The target is a bacterial transcriptional regulator of the MerR family, possibly just one domain of it. The site is a largely hydrophobic patch where its helices and adjoining loops meet, with charged side chains at the edges.

Target sequence: MDIKAQKEWLRIGQVARRLDISVETIRMYERAGLFIPQRLENGQRVYDEEDVHWLSCIRKLINEQGLNIEGVRRLLSLLPCWELKPCSSESMQSCPAYTGTYKKPCWMMKDELAIECQQADCRTCAVYRSAARCDNLKVLLFRHIAAGSSKA

The starting design, a 67-residue minibinder: QSPSMSEERKEKLKKVLKEQFGYDDDDFDSLSPISPHVVSRLAGLVDNDLLDDLREIAEILIRLFRS

Computed backbone of the complex, before any changes:
Amino acid sequence: MDIKAQKEWLRIGQVARRLDISVETIRMYERAGLFIPQRLENGQRVYDEEDVHWLSCIRKLINEQGLNIEGVRRLLSLLPCWELKPCSSESMQSCPAYTGTYKKPCWMMKDELAIECQQADCRTCAVYRSAARCDNLKVLLFRHIAAGSSKA
Amino acid sequence: QSPSMSEERKEKLKKVLKEQFGYDDDDFDSLSPISPHVVSRLAGLVDNDLLDDLREIAEILIRLFRS
Repeated sequence: MDIKAQKEWLRIGQVARRLDISVETIRMYERAGLFIPQRLENGQRVYDEEDVHWLSCIRKLINEQGLNIEGVRRLLSLLPCWELKPCSSESMQSCPAYTGTYKKPCWMMKDELAIECQQADCRTCAVYRSAARCDNLKVLLFRHIAAGSSKA
Repeated sequence: QSPSMSEERKEKLKKVLKEQFGYDDDDFDSLSPISPHVVSRLAGLVDNDLLDDLREIAEILIRLFRS
């Protein structure tokens, strides 16, 4: 059996039940650009376990850390995409994701980016996938917290 | 211009946060560990006079650090 062809997909109702949130809430996160759904060839939205974990993180940021949707979106706009996805110096210096003061992450402005990013699949891109892990946002945005007492 | 930070830009950023938003030492302690690329982006907001955006992002970062 080809393990790459065997993937258990969830539907939005199953995800909503797992996370104890409404389908409307999940759709709101998707519309706000916090989450990129996988789509089948027929256009149906499907979700894997990594998506469930990321949606759970978004819920925690909002419900426990007091952020709103806009705040999470702005946090994601600070991701160091040039360190997460190789980018030529020429492309980087002219790219609004590197030079800009954005209110939204790069996957919400794809057609304004460098050509390498315009042609990429944002859902599978290292930039988006790095954000899809709950603790990784702190590691990416704060250099000194990951080490604990290593330098103290 | 390179996005790298100079000490002059860092001092300007701190001054703006303190004078415009009333940030104290506890706020600066929460922001002191932010990565250099984040510092550079915040300094860019100061350079472009985007102070509402600066305040919002700084508050988000403080909240994330304290979580």

The binder's fourth helix lay across target Arg74, Leu75 and Phe142, while its third helix and the preceding loop reached target Leu78, Trp82 and Leu141. All structures and outcomes here were computed, and none came from an experiment. Each trial mutated the best binder so far, called the template.

In trial 1, the loop mutation Ser35→Arg greatly strengthened predicted binding. Serine had hydrogen-bonded to the target backbone at Leu140, Leu141 and Arg143. Arginine kept a main-chain bond with Leu141, reached the backbone of Val139 and Phe142, and lay along Leu141 to Arg143. Its long stem and charged tip probably suit a stretch offering both hydrophobic surface and carbonyl oxygens. This became the template.

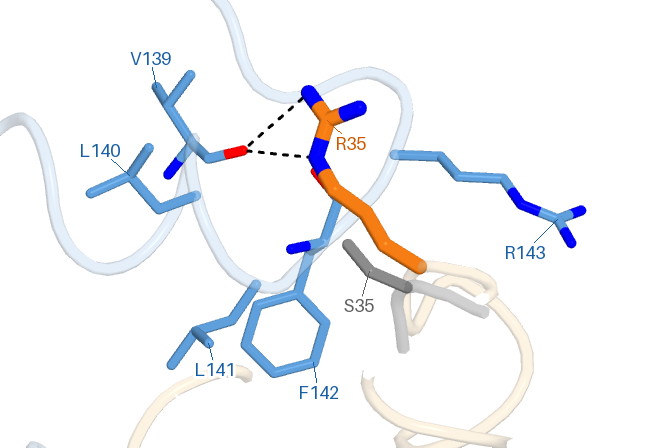
Ser35→Arg beside target Val139 to Arg143, with the old side chain gray, the new one orange and target residues blue. Only one of the repeated predictions is pictured each time, with dashes for its possible hydrogen bonds; the discussion ignores those that don't recur across predictions.

Trial 2 paired Asp53→Phe with Leu64→Thr in the fourth helix, and predicted binding fell sharply. Aspartate had formed a salt bridge with target Arg74, and leucine had nestled against target Leu75, Lys138 and Phe142. The variant could not be placed reliably. Losing either the charge or the hydrophobic bulk could have been responsible.

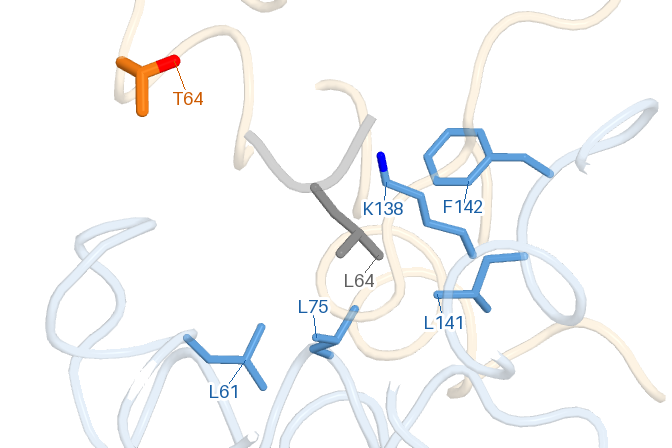
Leu64→Thr overlaid on the template's pose, near target Leu75, Lys138 and Phe142.

When trial 3 introduced His37→Ser into the third helix, modelled binding became much weaker. Histidine had hydrogen-bonded to the backbone of target Leu78 and rested against Pro80 and Trp82. Serine retained only the Trp82 contact, apparently too short to replace a ring that both bonds and fills space.

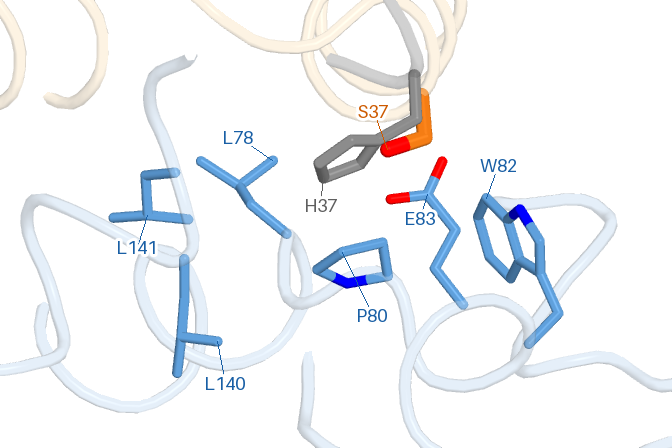
His37→Ser with target Leu78, Pro80 and Trp82.

Leu64→Lys, in trial 4, weakened predicted binding. Lysine left the leucine's place by target Leu75 and Phe142 for target Leu67 and the backbone of Gly66. Binder Phe65 picked up hydrophobic contacts, including target Leu75, but several others were lost. The original niche seems ill suited to a charge.

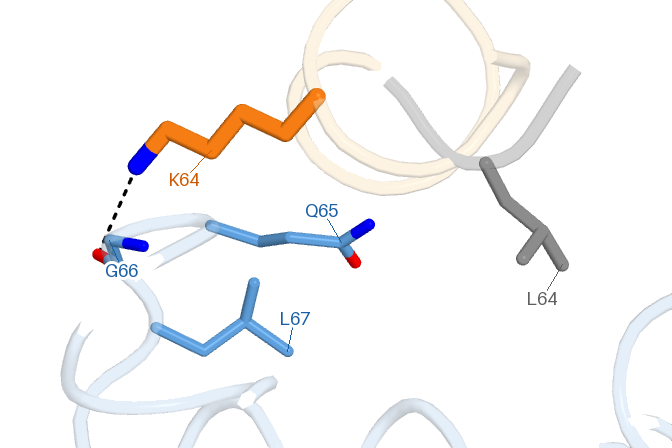
Leu64→Lys near target Gln65, Gly66 and Leu67, with the old binder overlaid on the new pose.

Trial 5 brought Leu45→Val to the third helix, and with it a steep drop in computed binding. Leucine had touched target Tyr102, whereas valine made no lasting contact, and binder Arg35 and Arg63 lost hydrogen bonds as well. Valine is shorter and less comfortable in a helix, so it may have unsettled the wider fit.

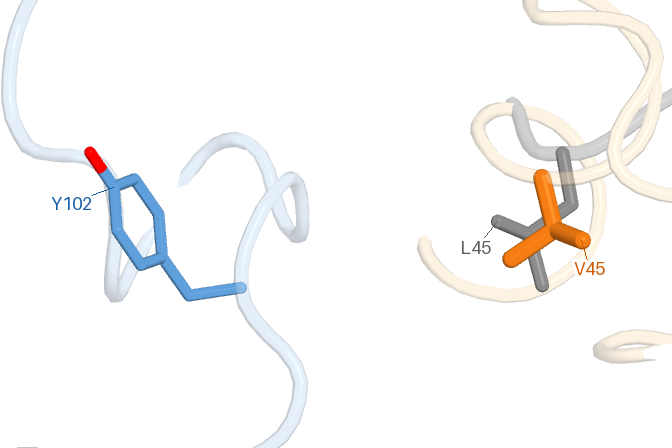
Leu45→Val beside target Tyr102.

With Pro33→Val in the loop, trial 6 bound less well in the prediction. Both residues touched target Phe142 and shared a main-chain hydrogen bond with Arg143, so the contacts do not explain the decline. Proline's rigidity may help hold the loop in shape.

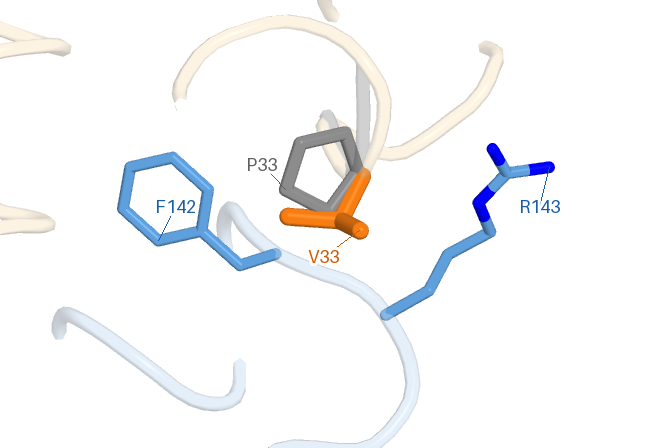
Pro33→Val with target Phe142 and Arg143.

Next door, trial 7's Ile34→Trp reduced predicted binding. Isoleucine had sat against target Phe142, but tryptophan only grazed Leu141 to Arg143, and binder Pro33 and Arg35 each lost an interaction with Phe142. The large ring probably kept the loop from settling closely.

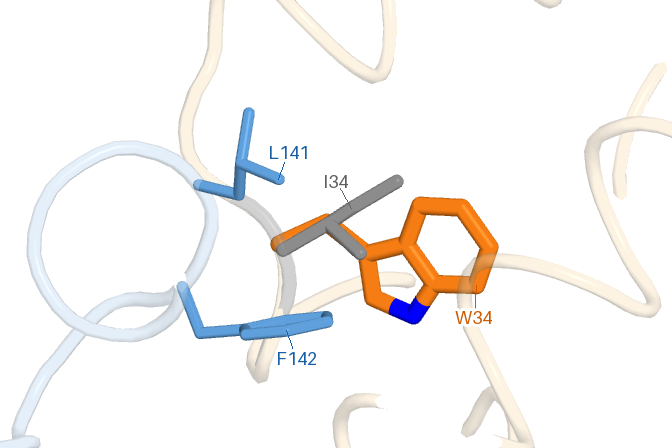
Ile34→Trp near target Leu141 and Phe142.

For Val38→Trp in trial 8, the computed change in binding was strongly downward. From the third helix, valine had touched target Leu141. Tryptophan met target Leu78 and Tyr102 instead, and binder His37 lost its hydrogen bond to Leu78. The extra bulk seems to have cost neighbouring interactions more than it added.

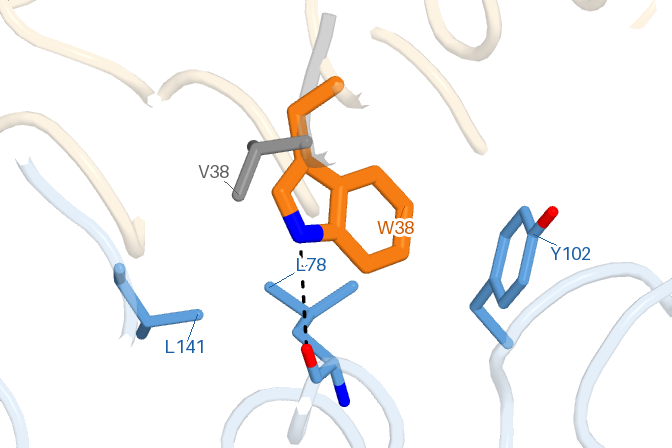
Val38→Trp among target Leu78, Tyr102 and Leu141.

When Arg41→Lys entered the same helix in trial 9, predicted binding was essentially unchanged. Lysine preserved the hydrogen bond to the backbone of target Ser77 and the contact with Leu78, while also touching Trp82 and Tyr102. Either long, positive side chain appeared adequate, and the template kept arginine.

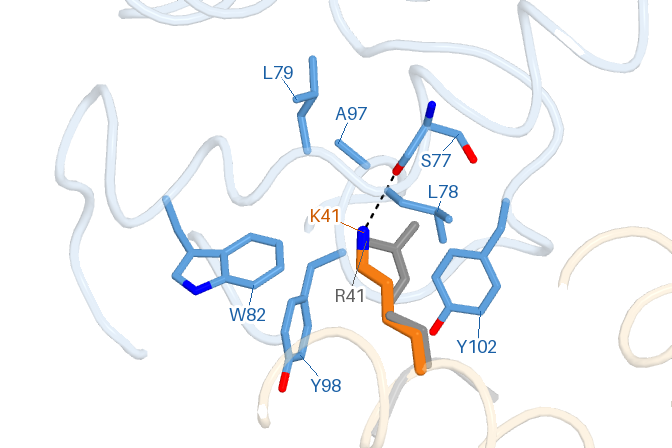
Arg41→Lys with target Ser77, Leu78, Trp82 and Tyr102.

In trial 10, Arg63→Lys in the fourth helix left modelled binding about the same. Both side chains hydrogen-bonded to the backbone of target Gly66, a job either charged tip can do. Lysine also touched target Leu67, without clear benefit, and the mutation was set aside.

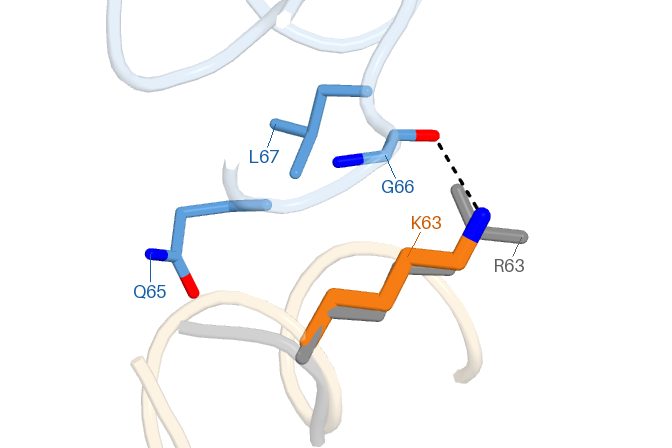
Arg63→Lys beside target Gln65, Gly66 and Leu67.

Trial 11 made the loop mutation Arg35→Ile, and predicted binding plunged. No dependable bound arrangement emerged. Unlike serine or arginine, isoleucine has no side-chain hydrogen-bond donor, so it presumably could not engage the target backbone from Val139 to Arg143 as they had.

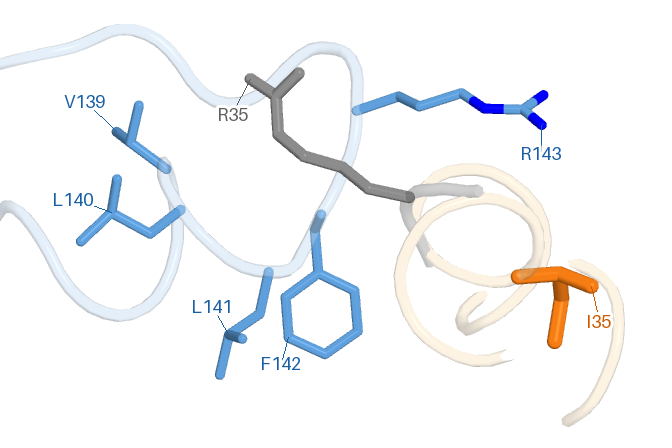
Arg35→Ile overlaid on the template's pose, beside target Val139 to Arg143.

With binder Leu61→Gln in trial 12, computed binding was far weaker. This fourth-helix leucine had lain against target Leu78 and Phe142, and the variant's position on the target was uncertain. A polar amide is probably costly to bury between such hydrophobic neighbours.

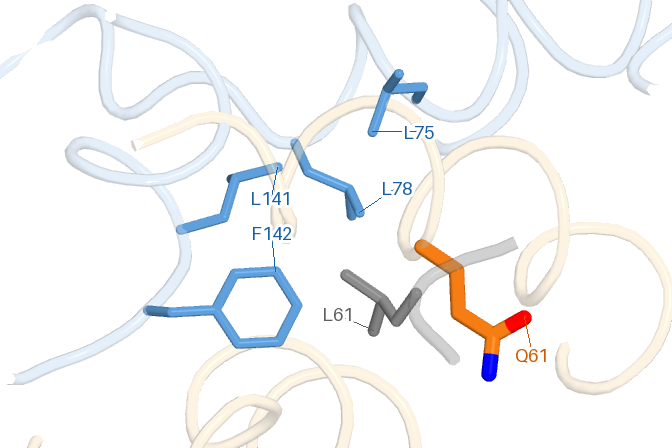
Binder Leu61→Gln overlaid on the template's pose, among target Leu75, Leu78, Leu141 and Phe142.

Pro33→Val and Pro36→Trp together weakened predicted binding in trial 13. Valine kept the main-chain bond to target Arg143 but touched Ile145 in place of Phe142. At the start of the third helix, Pro36 had only brushed Arg143, and tryptophan found no stable partner. Pro33→Val had already been unfavourable alone, so the tryptophan's share is unclear.

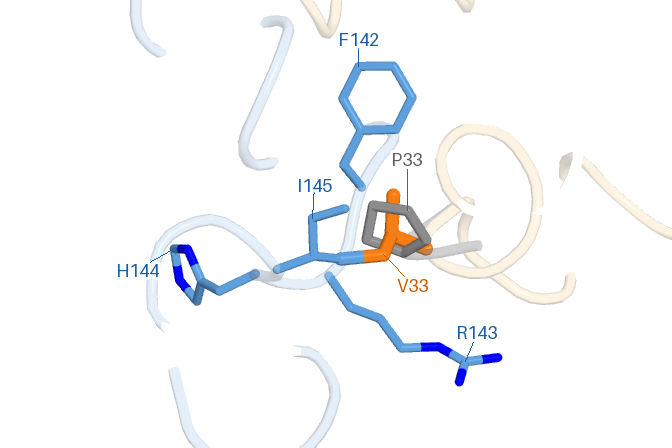
Pro33→Val with target Phe142, Arg143 and Ile145.

Trial 14's Leu45→Glu sent modelled binding steeply down. Where leucine had met target Tyr102, glutamate put a negative charge, and the complex could not be modelled with confidence. Taken with the valine result, this suggests the position needs both leucine's reach and its hydrophobicity, perhaps also for the binder's own fold.

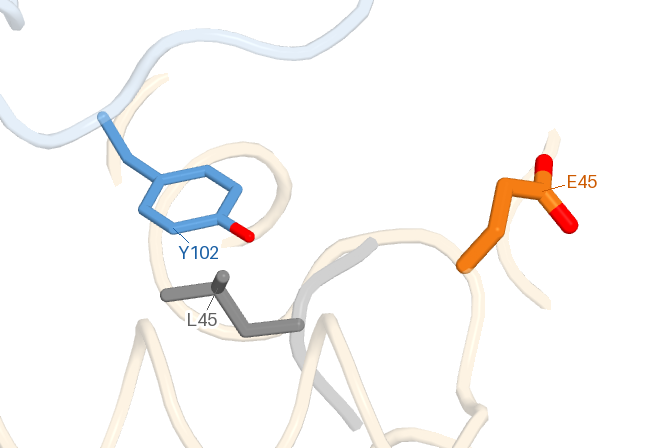
Leu45→Glu overlaid on the template's pose, beside target Tyr102.

When trial 15 combined Arg63→Lys and Phe65→Tyr in the fourth helix, predicted binding improved. Lysine again held the backbone of target Gly66 and touched Leu67. Tyrosine kept phenylalanine's main-chain bond to target Lys138 and its contact with Phe142, and added Ile145, although binder Arg35 lost some interactions. Since lysine alone had been neutral, the gain probably came from the tyrosine or the pairing. Both mutations entered the template.

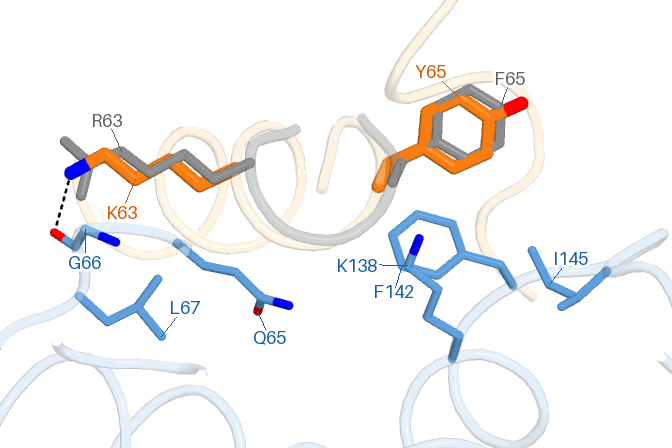
Phe65→Tyr and Arg63→Lys with target Gly66, Leu67, Lys138, Phe142 and Ile145.

Ile60→Ala, in the middle of that helix, strengthened predicted binding in trial 16. Isoleucine had touched target Leu67, Gly71, Arg74 and Leu75. Alanine kept only Gly71 and Leu75, but binder Leu61 now reached Leu75 too. A small, helix-friendly residue opposite the glycine may have let the helices sit closer. The template took on the alanine.

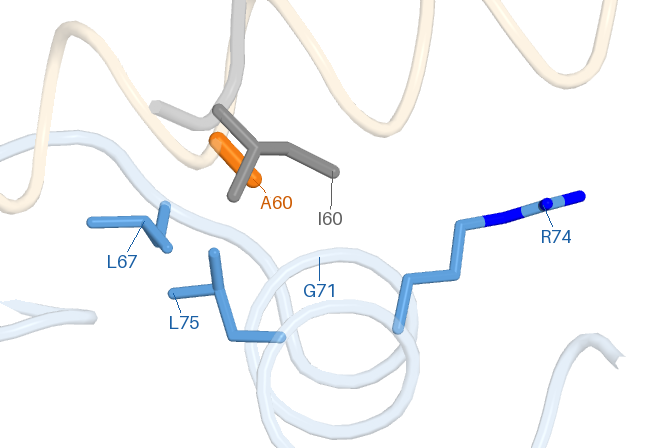
Ile60→Ala facing target Leu67, Gly71, Arg74 and Leu75.

Trial 17 placed Ser67→Gln at the binder's C-terminus, and computed binding hardly moved. Glutamine still touched target Gln65 but lacked serine's main-chain hydrogen bond to target Lys138, suggesting that this bond contributed little. Serine stayed.

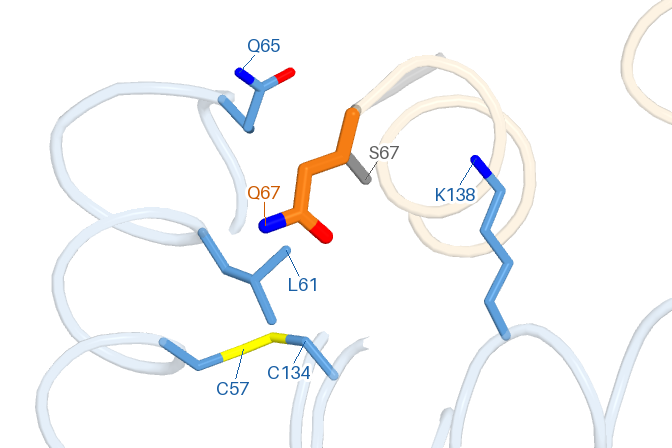
Ser67→Gln near target Gln65 and Lys138.

The best design was therefore the one from trial 16, carrying Ser35→Arg, Ile60→Ala, Arg63→Lys and Phe65→Tyr. Its interface was modelled with confidence, and its predicted binding was far better than the starting design's.

Its sequence: QSPSMSEERKEKLKKVLKEQFGYDDDDFDSLSPIRPHVVSRLAGLVDNDLLDDLREIAEALIKLYRS

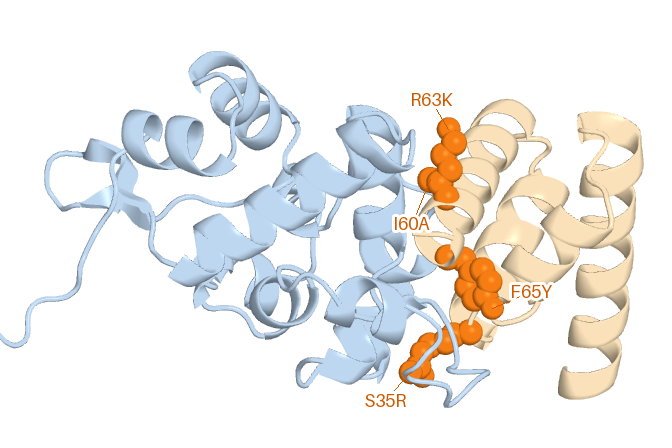
The whole final complex, with the target pale blue, the binder pale orange and the side chains changed from the start as orange spheres.

For this target, the predictions favor a close-fitting hydrophobic centre. On the binder, that means leucines at 61 and 64 against target Leu75 and Phe142, a small alanine at 60 opposite target Gly71, and an aromatic residue at 65, with tyrosine preferred in the company of Lys63. Binder Pro33, Ile34, Val38 and Leu45 were each better than the replacements tried.

Around that centre, the predictions favor side chains that hydrogen-bond to the target's backbone: binder Arg35 near target Val139, His37 at target Leu78, and arginine or lysine at 41 and 63, reaching target Ser77 and Gly66. The salt bridge from binder Asp53 to target Arg74 persisted, though its value was never tested alone. The changes to avoid are polar or charged residues at 45, 61 and 64, shorter side chains at 37 and 45, tryptophan at 34 or 38, and a purely hydrophobic residue at 35.